# Nanobody substitutions against an archaeal ArsR family regulator

Target, an ArsR family transcriptional regulator from Archaea (possibly a single domain of the protein): MPGEIRLKDVLSMGRLERIVMEYFIKNISVGEIIALIELREEVKRRASRGEKDLVPELDDVVIEREVSRVISRLITAGYLEYKGGVYNLSKPLIEELKKKLGRLDPGIPKNMESLA

Starting nanobody (VHH): QVQLVESGGGLVQAGGSLRLSCAVSGRTFSISSMGWFRQAPGKEREFVATIDRSDGYTLYADSVKGRFTISRDTAKNMVFLQMNSLKIEDTALYYCAVSRRPILFPSGVEKRMDYWGQGTQVTVSS

The predicted pose of the binder on its target:
């Protein structure tokens, strides 16, 4: 189905896009400000472990800009939704997760390879 | 209500360069991504490169990385493909295409494109 939104698409995305998607697959719905702070800190944690090329510079403003650009592309493509200051995993992905897991427990890590 | 016109194709020797242009007109406000594809005789059309209209995020097919550069001019609604170090296997009909959606990964890109040009021929000789 061309254009269909699926969990397996996440495995084909770039590294920063996957980090953002895995964050929302884990947390489902998160306020805009909190999401940007937590994703910025995740990028920094990844850099401390050797992934220093996720963003052009390890500066807070640069990281937030790049994360915001990724989130905007994901919203426009239908993987995320934004409403009332809150980012949400899109409904098609929520439904796919419910089918595969039986229920959703926000904040619990999920293995993308087994879910795809 | 989007029209695409490619130009810049031609005959070039291996190792040479060409620059393709695509003019996009009509209802362009809704366009999020622009790209290039190619089809060699007897082969399926393949993804070459895409660029995000708003932030310039690019994707390339592995076969062209390091040799081809996609760019855009948002004020003129144009997309370009600079092709360097051309090889005989780059010979193909090159298409411009655009999508109303961002292109996030290299697989299945052709199916996500909404409007297509008619193509411009690139022929690389030895």
């Amino acid at each position: 189905m061309p254009g269909e939104i699926r969990l397996k698409d996440v495995l084909s995305m770039g590294r920063l896009e996957r980090i953002v998607m895995e964050y929302f697959i884990k947390n489902i719905s998160v306020g805009e400000i909190i999401a940007l702070i937590e994703l910025r800190e995740e990028v920094k944690r990844r850099a401390s472990r050797g992934e220093k090329d996720l963003v052009p510079e390890l500066d807070d403003v640069v990281i937030e800009r790049e994360v915001s650009r990724v989130i905007s592309r994901l919203i426009t493509a239908g993987y995320l939704e934004y409403k009332g200051g809150v980012y949400n995993l899109s409904k098609p992905l929520i439904e796919e997760l419910k089918k595969k897991l039986g229920r959703l427990d926000p904040g619990i890590p999920k293995n993308m390879e087994s879910l795809a | 209500q989007v029209q695409l016109v490619e130009s810049g194709g031609g005959l070039v020797q291996a190792g040479g360069s060409l620059r393709l242009s695509c003019a996009v007109s009509g209802r362009t406000f809704s366009i999020s991504s622009m790209g290039w594809f190619r089809q060699a005789p007897g082969k399926e059309r393949e993804f070459v490169a895409t660029i995000d209209r708003s932030d310039g995020y690019t994707l390339y097919a592995d076969s062209v990385k390091g040799r081809f550069t996609i760019s855009r001019d948002t004020a003129k609604n144009m997309v370009f493909l600079q092709m360097n170090s051309l090889k005989i296997e780059d010979t193909a009909l090159y298409y411009c295409a655009v999508s109303r959606r961002p292109i996030l990964f290299p697989s299945g890109v052709e199916k996500r494109m909404d409007y297509w040009g008619q193509g411009t021929q690139v022929t690389v000789s030895s």

The site combined helical target residues (D9, S12, E17, R69, S72, R73, L74, T76 and A77) with loop residues (P2, G3, E4, I5, M13 and Y79). In the starting nanobody's CDR2, D55 formed a salt bridge with target R73, and Y57 lay against the same arginine. In CDR3, R101 hydrogen-bonded to the backbone of target G3, P102 rested on target T76 and A77, L104 met target R73, A77 and Y79, and F105 covered target D9, S12 and M13.

All structures and binding effects described here were predicted, and none was measured. Residues are numbered sequentially along each chain, without an antibody numbering scheme. Substitutions always refer to the nanobody, and each variant was compared with the parent sequence, meaning the best design up to that point.

## CDR2 and CDR3 against the target helices

D52->Y was favored by the calculation. The short aspartate in CDR2 had only grazed target R73, whereas the tyrosine packed against it, and nanobody Y57 gained contact with target E17. An aromatic ring offers a broad face to an arginine's chain and flat guanidinium group, which may explain the gain. Y52 entered the parent sequence.

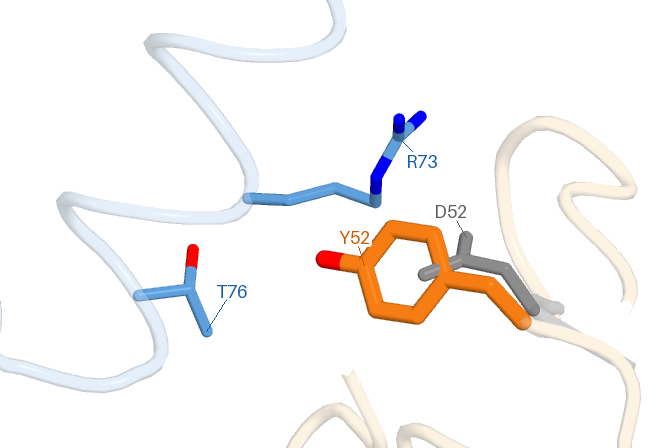
D52->Y is shown near target R73 and T76, with the old side chain in gray, the new one in orange and the target's residues in blue. Dashes in these pictures mark polar contacts in a single prediction; the text follows the consensus of the predictions, so the two can differ.

The calculation disfavored F105->Y, in CDR3. Both rings lay on target D9, S12 and M13, and nanobody R101 even picked up contact with target P2, so the contacts did not explain the decline. Possibly the added hydroxyl gave up water without finding a partner. F105 stayed.

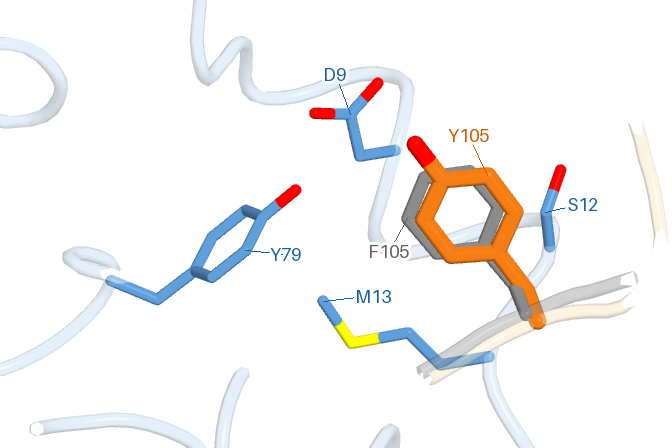
F105->Y is shown with target D9, S12, M13 and Y79.

P102->A + L104->M + F105->T, all in CDR3, was strongly favored. A102 kept the proline's contacts with target T76 and A77 and added R73. M104 retained target R73 and Y79, left A77, and reached M13, E17 and L74. T105 gave up target M13 but stayed against D9 and formed a hydrogen bond to S12. Elsewhere, nanobody Y52 gained a hydrogen bond to target T76, K111 met target P2, and R112 bonded to the backbone of target G3.

A flexible methionine flanked by smaller residues plausibly let the loop settle more closely, with threonine supplying a polar partner that phenylalanine could not. No single substitution could be credited, and all three were carried forward.

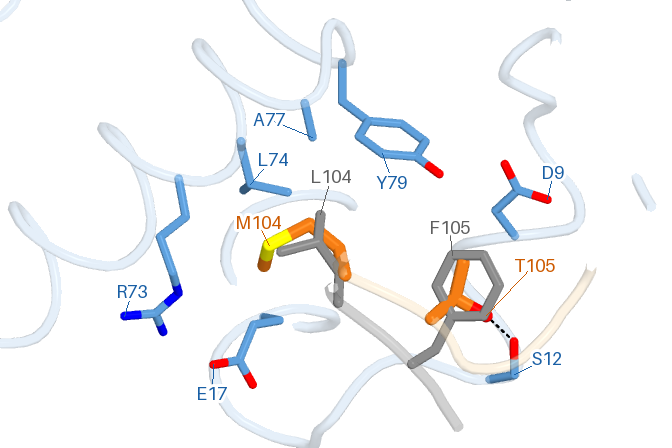
L104->M and F105->T are shown among target D9, S12, E17, R73, L74, A77 and Y79.

## The target's N-terminus and the patch around R73

Y52->F + R101->Y + R112->Y was strongly disfavored by the calculation. In the parent sequence, CDR3 residue R112 lay on target G3, hydrogen-bonded to the G3 and E4 backbone and to Y79, and formed a salt bridge with D9. Y112 engaged only target E4, through packing and a backbone hydrogen bond. Y101 lost the bond to target G3 and merely brushed M1 and P2, while F52 stayed on target R73 but had no hydroxyl for T76.

Tyrosine has neither the charge nor the multiple hydrogen-bond donors of arginine, so the loss of polar contacts was a likely cause, although its share at each position was unresolved. The parent sequence was kept.

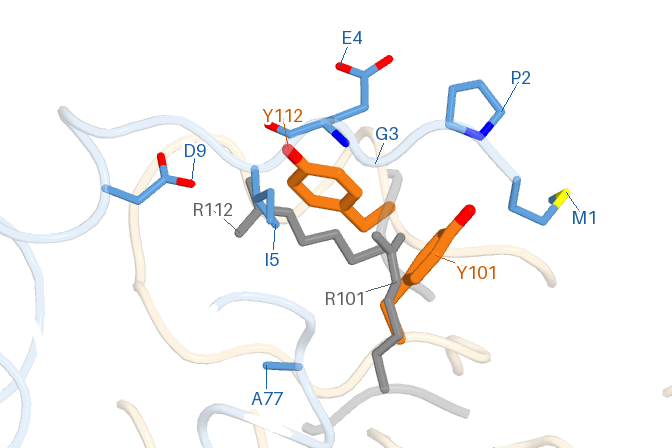
R112->Y and R101->Y are shown beside target M1, P2, G3, E4, I5, D9 and A77.

On its own, M104->F was strongly disfavored. The methionine had fitted among target M13, E17, R73, L74 and Y79, but with phenylalanine the complex could not be modelled with confidence. Since both residues are hydrophobic, shape was the probable difficulty: a rigid ring cannot bend into a narrow space as an unbranched chain can. M104 was retained.

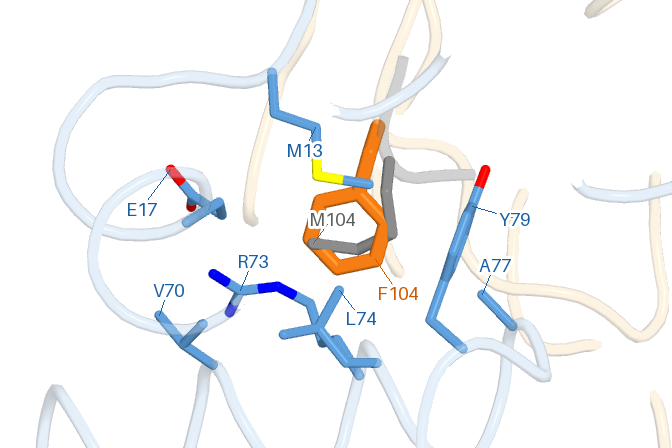
M104->F is shown with target M13, E17, V70, R73, L74, A77 and Y79.

The calculation also strongly disfavored A102->L. Leucine touched the same target residues as alanine, R73, T76 and A77, and nanobody Y57 gained a hydrogen bond to target E17. However, the bonds from Y52 to target T76 and from R112 to target Y79 disappeared, as did the contact of M104 with target M13. The extra bulk may have nudged the nanobody away from the helix, at its neighbors' expense. Alanine remained.

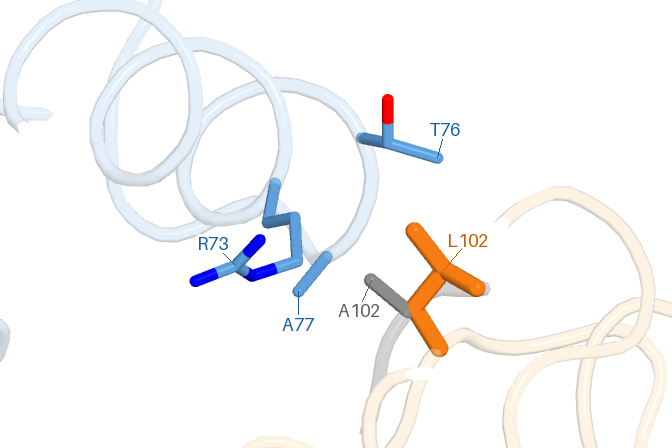
A102->L is shown against target R73, T76 and A77.

## The CDR3 loop and its CDR1 and CDR2 neighbors

G108->D was favored by the calculation. Neither residue at this CDR3 position made steady contact with the target, and the only contact change was that nanobody M104 left target M13, so the interface offered no explanation. Replacing glycine might have restricted the loop's flexibility. D108 joined the parent sequence.

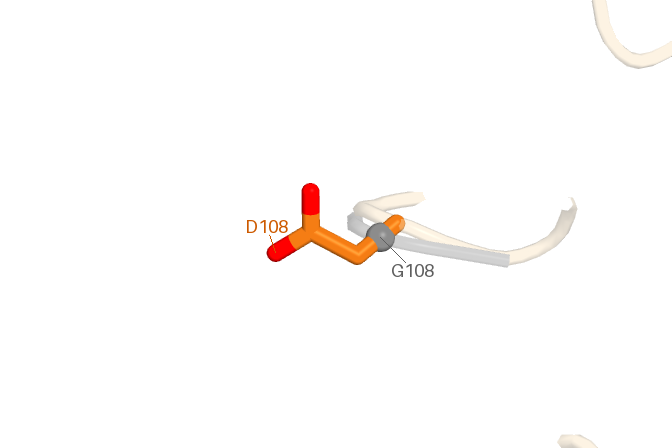
G108->D is shown with no target residue close enough to be drawn.

For Y57->Q + M104->K + K111->L, the result was strongly unfavorable. No reliable binding arrangement emerged, so the new contacts were unknown. The variant removed the ring that had lain on target E17 and R73 and replaced the lysine touching target P2. It also put a positive charge at the position facing target L74, Y79 and the like-charged R73. That charge could have been costly despite target E17 nearby, but it was not tested alone. None of the substitutions was kept.

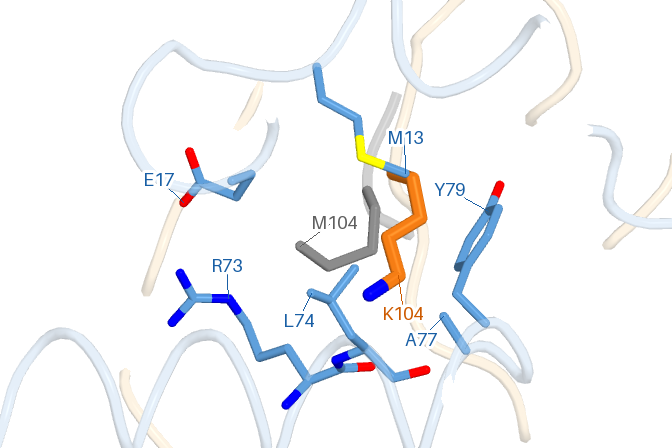
M104->K is shown near target M13, E17, R73, L74, A77 and Y79, with the variant laid onto the earlier design's pose.

Y52->D + Y57->W + A102->S was neither favored nor disfavored. D52 packed on target R73 but lost the tyrosine's packing and hydrogen bond with T76. W57 preserved the contacts with target E17 and R73, and S102 those with target R73, T76 and A77.

Another aromatic at 57 and another small residue at 102 thus appeared tolerable. Y52 was dispensable in this combination despite its earlier benefit, though gains and losses may have cancelled. The parent sequence was unchanged.

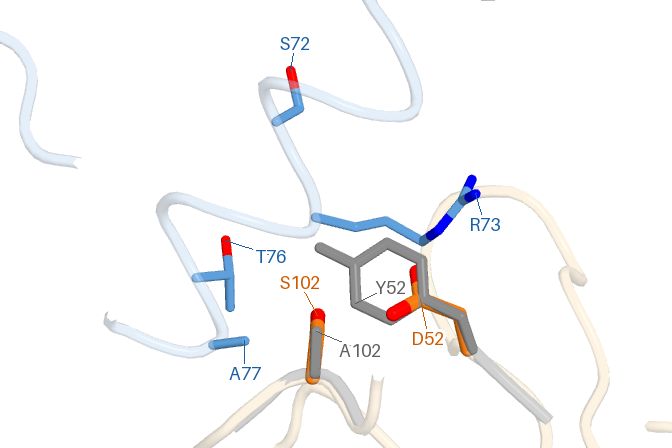
A102->S and Y52->D are shown with target S72, R73, T76 and A77.

The calculation strongly disfavored F29->D + Y52->D + M104->G, and gave no dependable placement for the nanobody. F29, in CDR1, had made no steady target contact, and D52 had just been tolerated in another setting. Suspicion therefore fell on G104, which had no side chain to fill the space among target E17, R73, L74 and Y79. An effect of D29 on the nanobody's own structure could not be excluded. The variant was dropped.

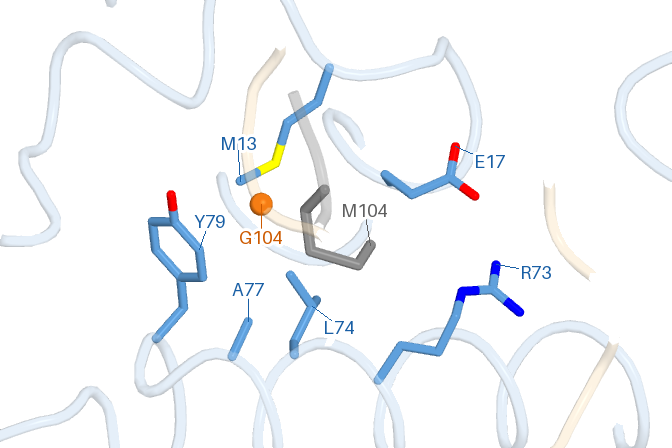
M104->G is shown near target M13, E17, R73, L74, A77 and Y79, with the variant laid onto the earlier design's pose.

## The E17 edge and the G3 to S12 segment

Y52->W + P106->N + R112->G was strongly disfavored. W52 still packed on target R73 and T76 but made no hydrogen bond to the threonine. N106, in CDR3, exchanged proline's packing on target S12 for a bond between the two backbones. G112 lost all of the arginine's contacts with target G3, E4, D9 and Y79, and both Y57 and M104 parted from target E17.

New packing by nanobody R101, M104 and T105 did not compensate. Losing R112 was the most conspicuous change, though the other substitutions may have contributed. The parent sequence stood.

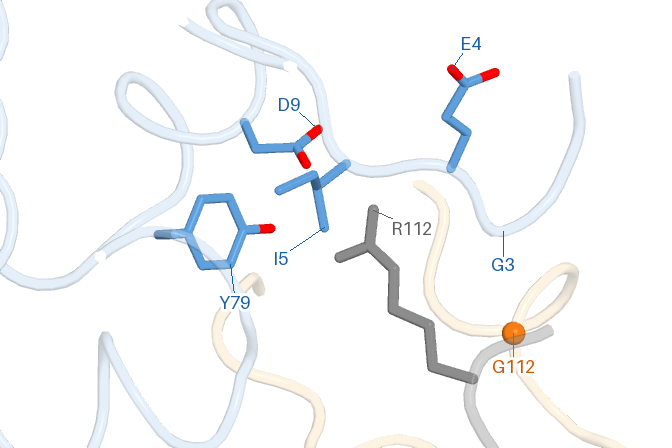
R112->G is shown beside target G3, E4, I5, D9 and Y79.

With F29->S + Y57->F + K111->A, the calculation favored the variant. S29, like the phenylalanine before it, had no steady target contact. F57 kept the packing on target E17 and R73, suggesting that the ring sufficed without a hydroxyl, and A111 still touched target P2 without lysine's length or charge. Nanobody D108 now hydrogen-bonded to the backbone of target G3. That bond may have helped, but it could not be traced to any one substitution. All three passed into the parent sequence.

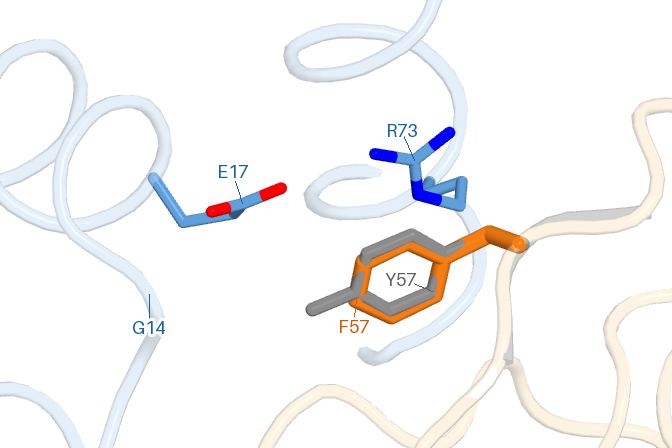
Y57->F is shown with target G14, E17 and R73.

F57->E + P106->N + R112->V was strongly disfavored by the calculation. E57 still lay on target R73 but brought its negative charge close to target E17. N106 had no steady contact, and V112 only skimmed target G3. The hydrogen bonds from T105 to target S12 and from D108 to target G3 were lost too, although R101 gained one to the backbone of target A77 and M104 packed more widely. Charge repulsion and the missing arginine were both credible causes, and the variant was not kept.

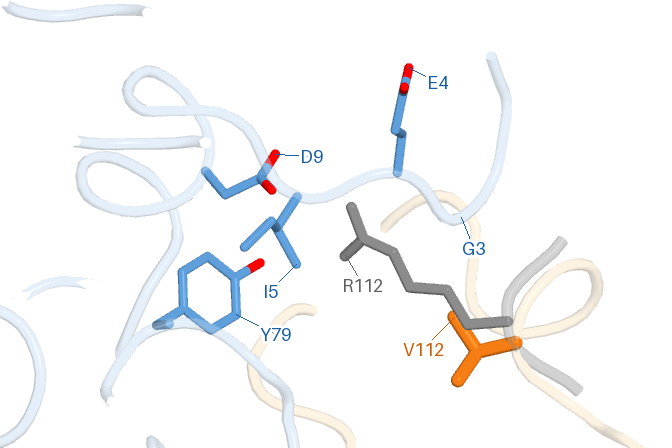
R112->V is shown with target G3, E4, I5, D9 and Y79.

## The helix face from R73 to A77

Applied to the updated parent sequence, A102->L was again strongly disfavored. Where alanine had sat against target R73, T76 and A77, leucine this time left the predicted complex uncertain. The same outcome in two backgrounds supported the inference that there was little spare room here. A102 stayed.

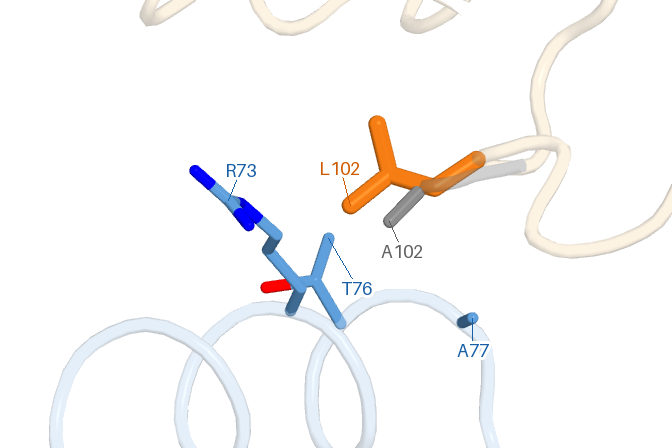
A102->L is shown beside target R73, T76 and A77.

The calculation strongly disfavored R101->Y + A102->T + S107->N. Y101 packed on target P2 and G3 in place of the arginine's backbone hydrogen bond, and T102 held target T76 and A77 but lost R73. N107, in CDR3, bonded to target S12, which the serine had scarcely reached. Meanwhile Y52, T105 and D108 lost their hydrogen bonds to target T76, S12 and G3, respectively. Threonine's branching may have crowded the helix, but the loss of R101 could equally have been responsible. The parent sequence was retained.

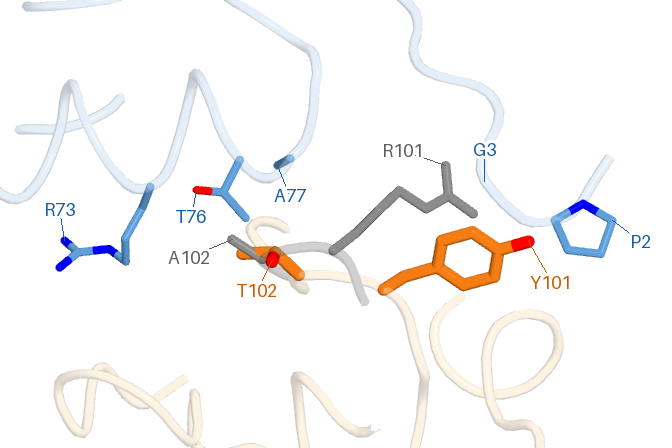
A102->T and R101->Y are shown with target P2, G3, R73, T76 and A77.

D55->G was disfavored. The CDR2 aspartate had packed on target R73 and formed a salt bridge with it, while glycine made no steady contact. Nanobody Y52 also lost its hydrogen bond to target T76, and a new one from S107 to target S12 did not offset the losses. As a lone substitution, this suggested that the charge pairing was useful, although glycine may also have loosened the loop. D55 was kept.

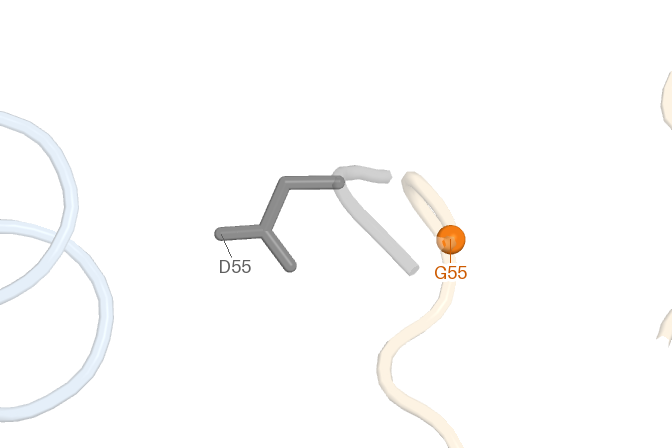
D55->G is shown with the old binder laid onto the new pose and no target residue close enough to be drawn.

## The resulting complex

The best design overall carried F29->S + D52->Y + Y57->F + P102->A + L104->M + F105->T + G108->D + K111->A. The calculation strongly favored it over the starting nanobody and predicted its interface with confidence.

Final sequence: QVQLVESGGGLVQAGGSLRLSCAVSGRTSSISSMGWFRQAPGKEREFVATIYRSDGFTLYADSVKGRFTISRDTAKNMVFLQMNSLKIEDTALYYCAVSRRAIMTPSDVEARMDYWGQGTQVTVSS

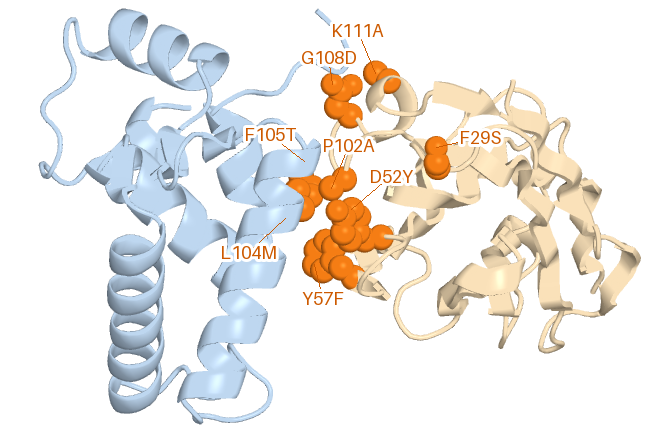
The whole final complex is shown with the target in pale blue, the nanobody in pale orange and the side chains that differ from the start as orange spheres.

## What the target wants from a binder

The predictions favored surrounding target R73, with an aspartate at nanobody position 55 to pair with its charge and an aromatic ring at 57 spanning it and target E17. Tyrosine at 52 added packing and a hydrogen bond to target T76, although aspartate was tolerated in one combination. In CDR3, they favored a small residue at 102 against target T76 and A77, a flexible, hydrophobic methionine at 104 reaching target L74 and Y79, and threonine at 105 bonding to target S12. Aspartate at 108 was also favored, for less clear reasons.

Toward the target's N-terminus, the favored designs kept R101 for the G3 backbone and R112 for the G3 and E4 backbone, D9 and Y79. Every variant replacing either arginine was strongly disfavored, though always alongside other substitutions.

The clearest predicted liabilities were leucine at 102, phenylalanine at 104, tyrosine at 105 and glycine at 55. Evidence from combined substitutions also argued against lysine or glycine at 104 and an acidic residue at 57 beside target E17.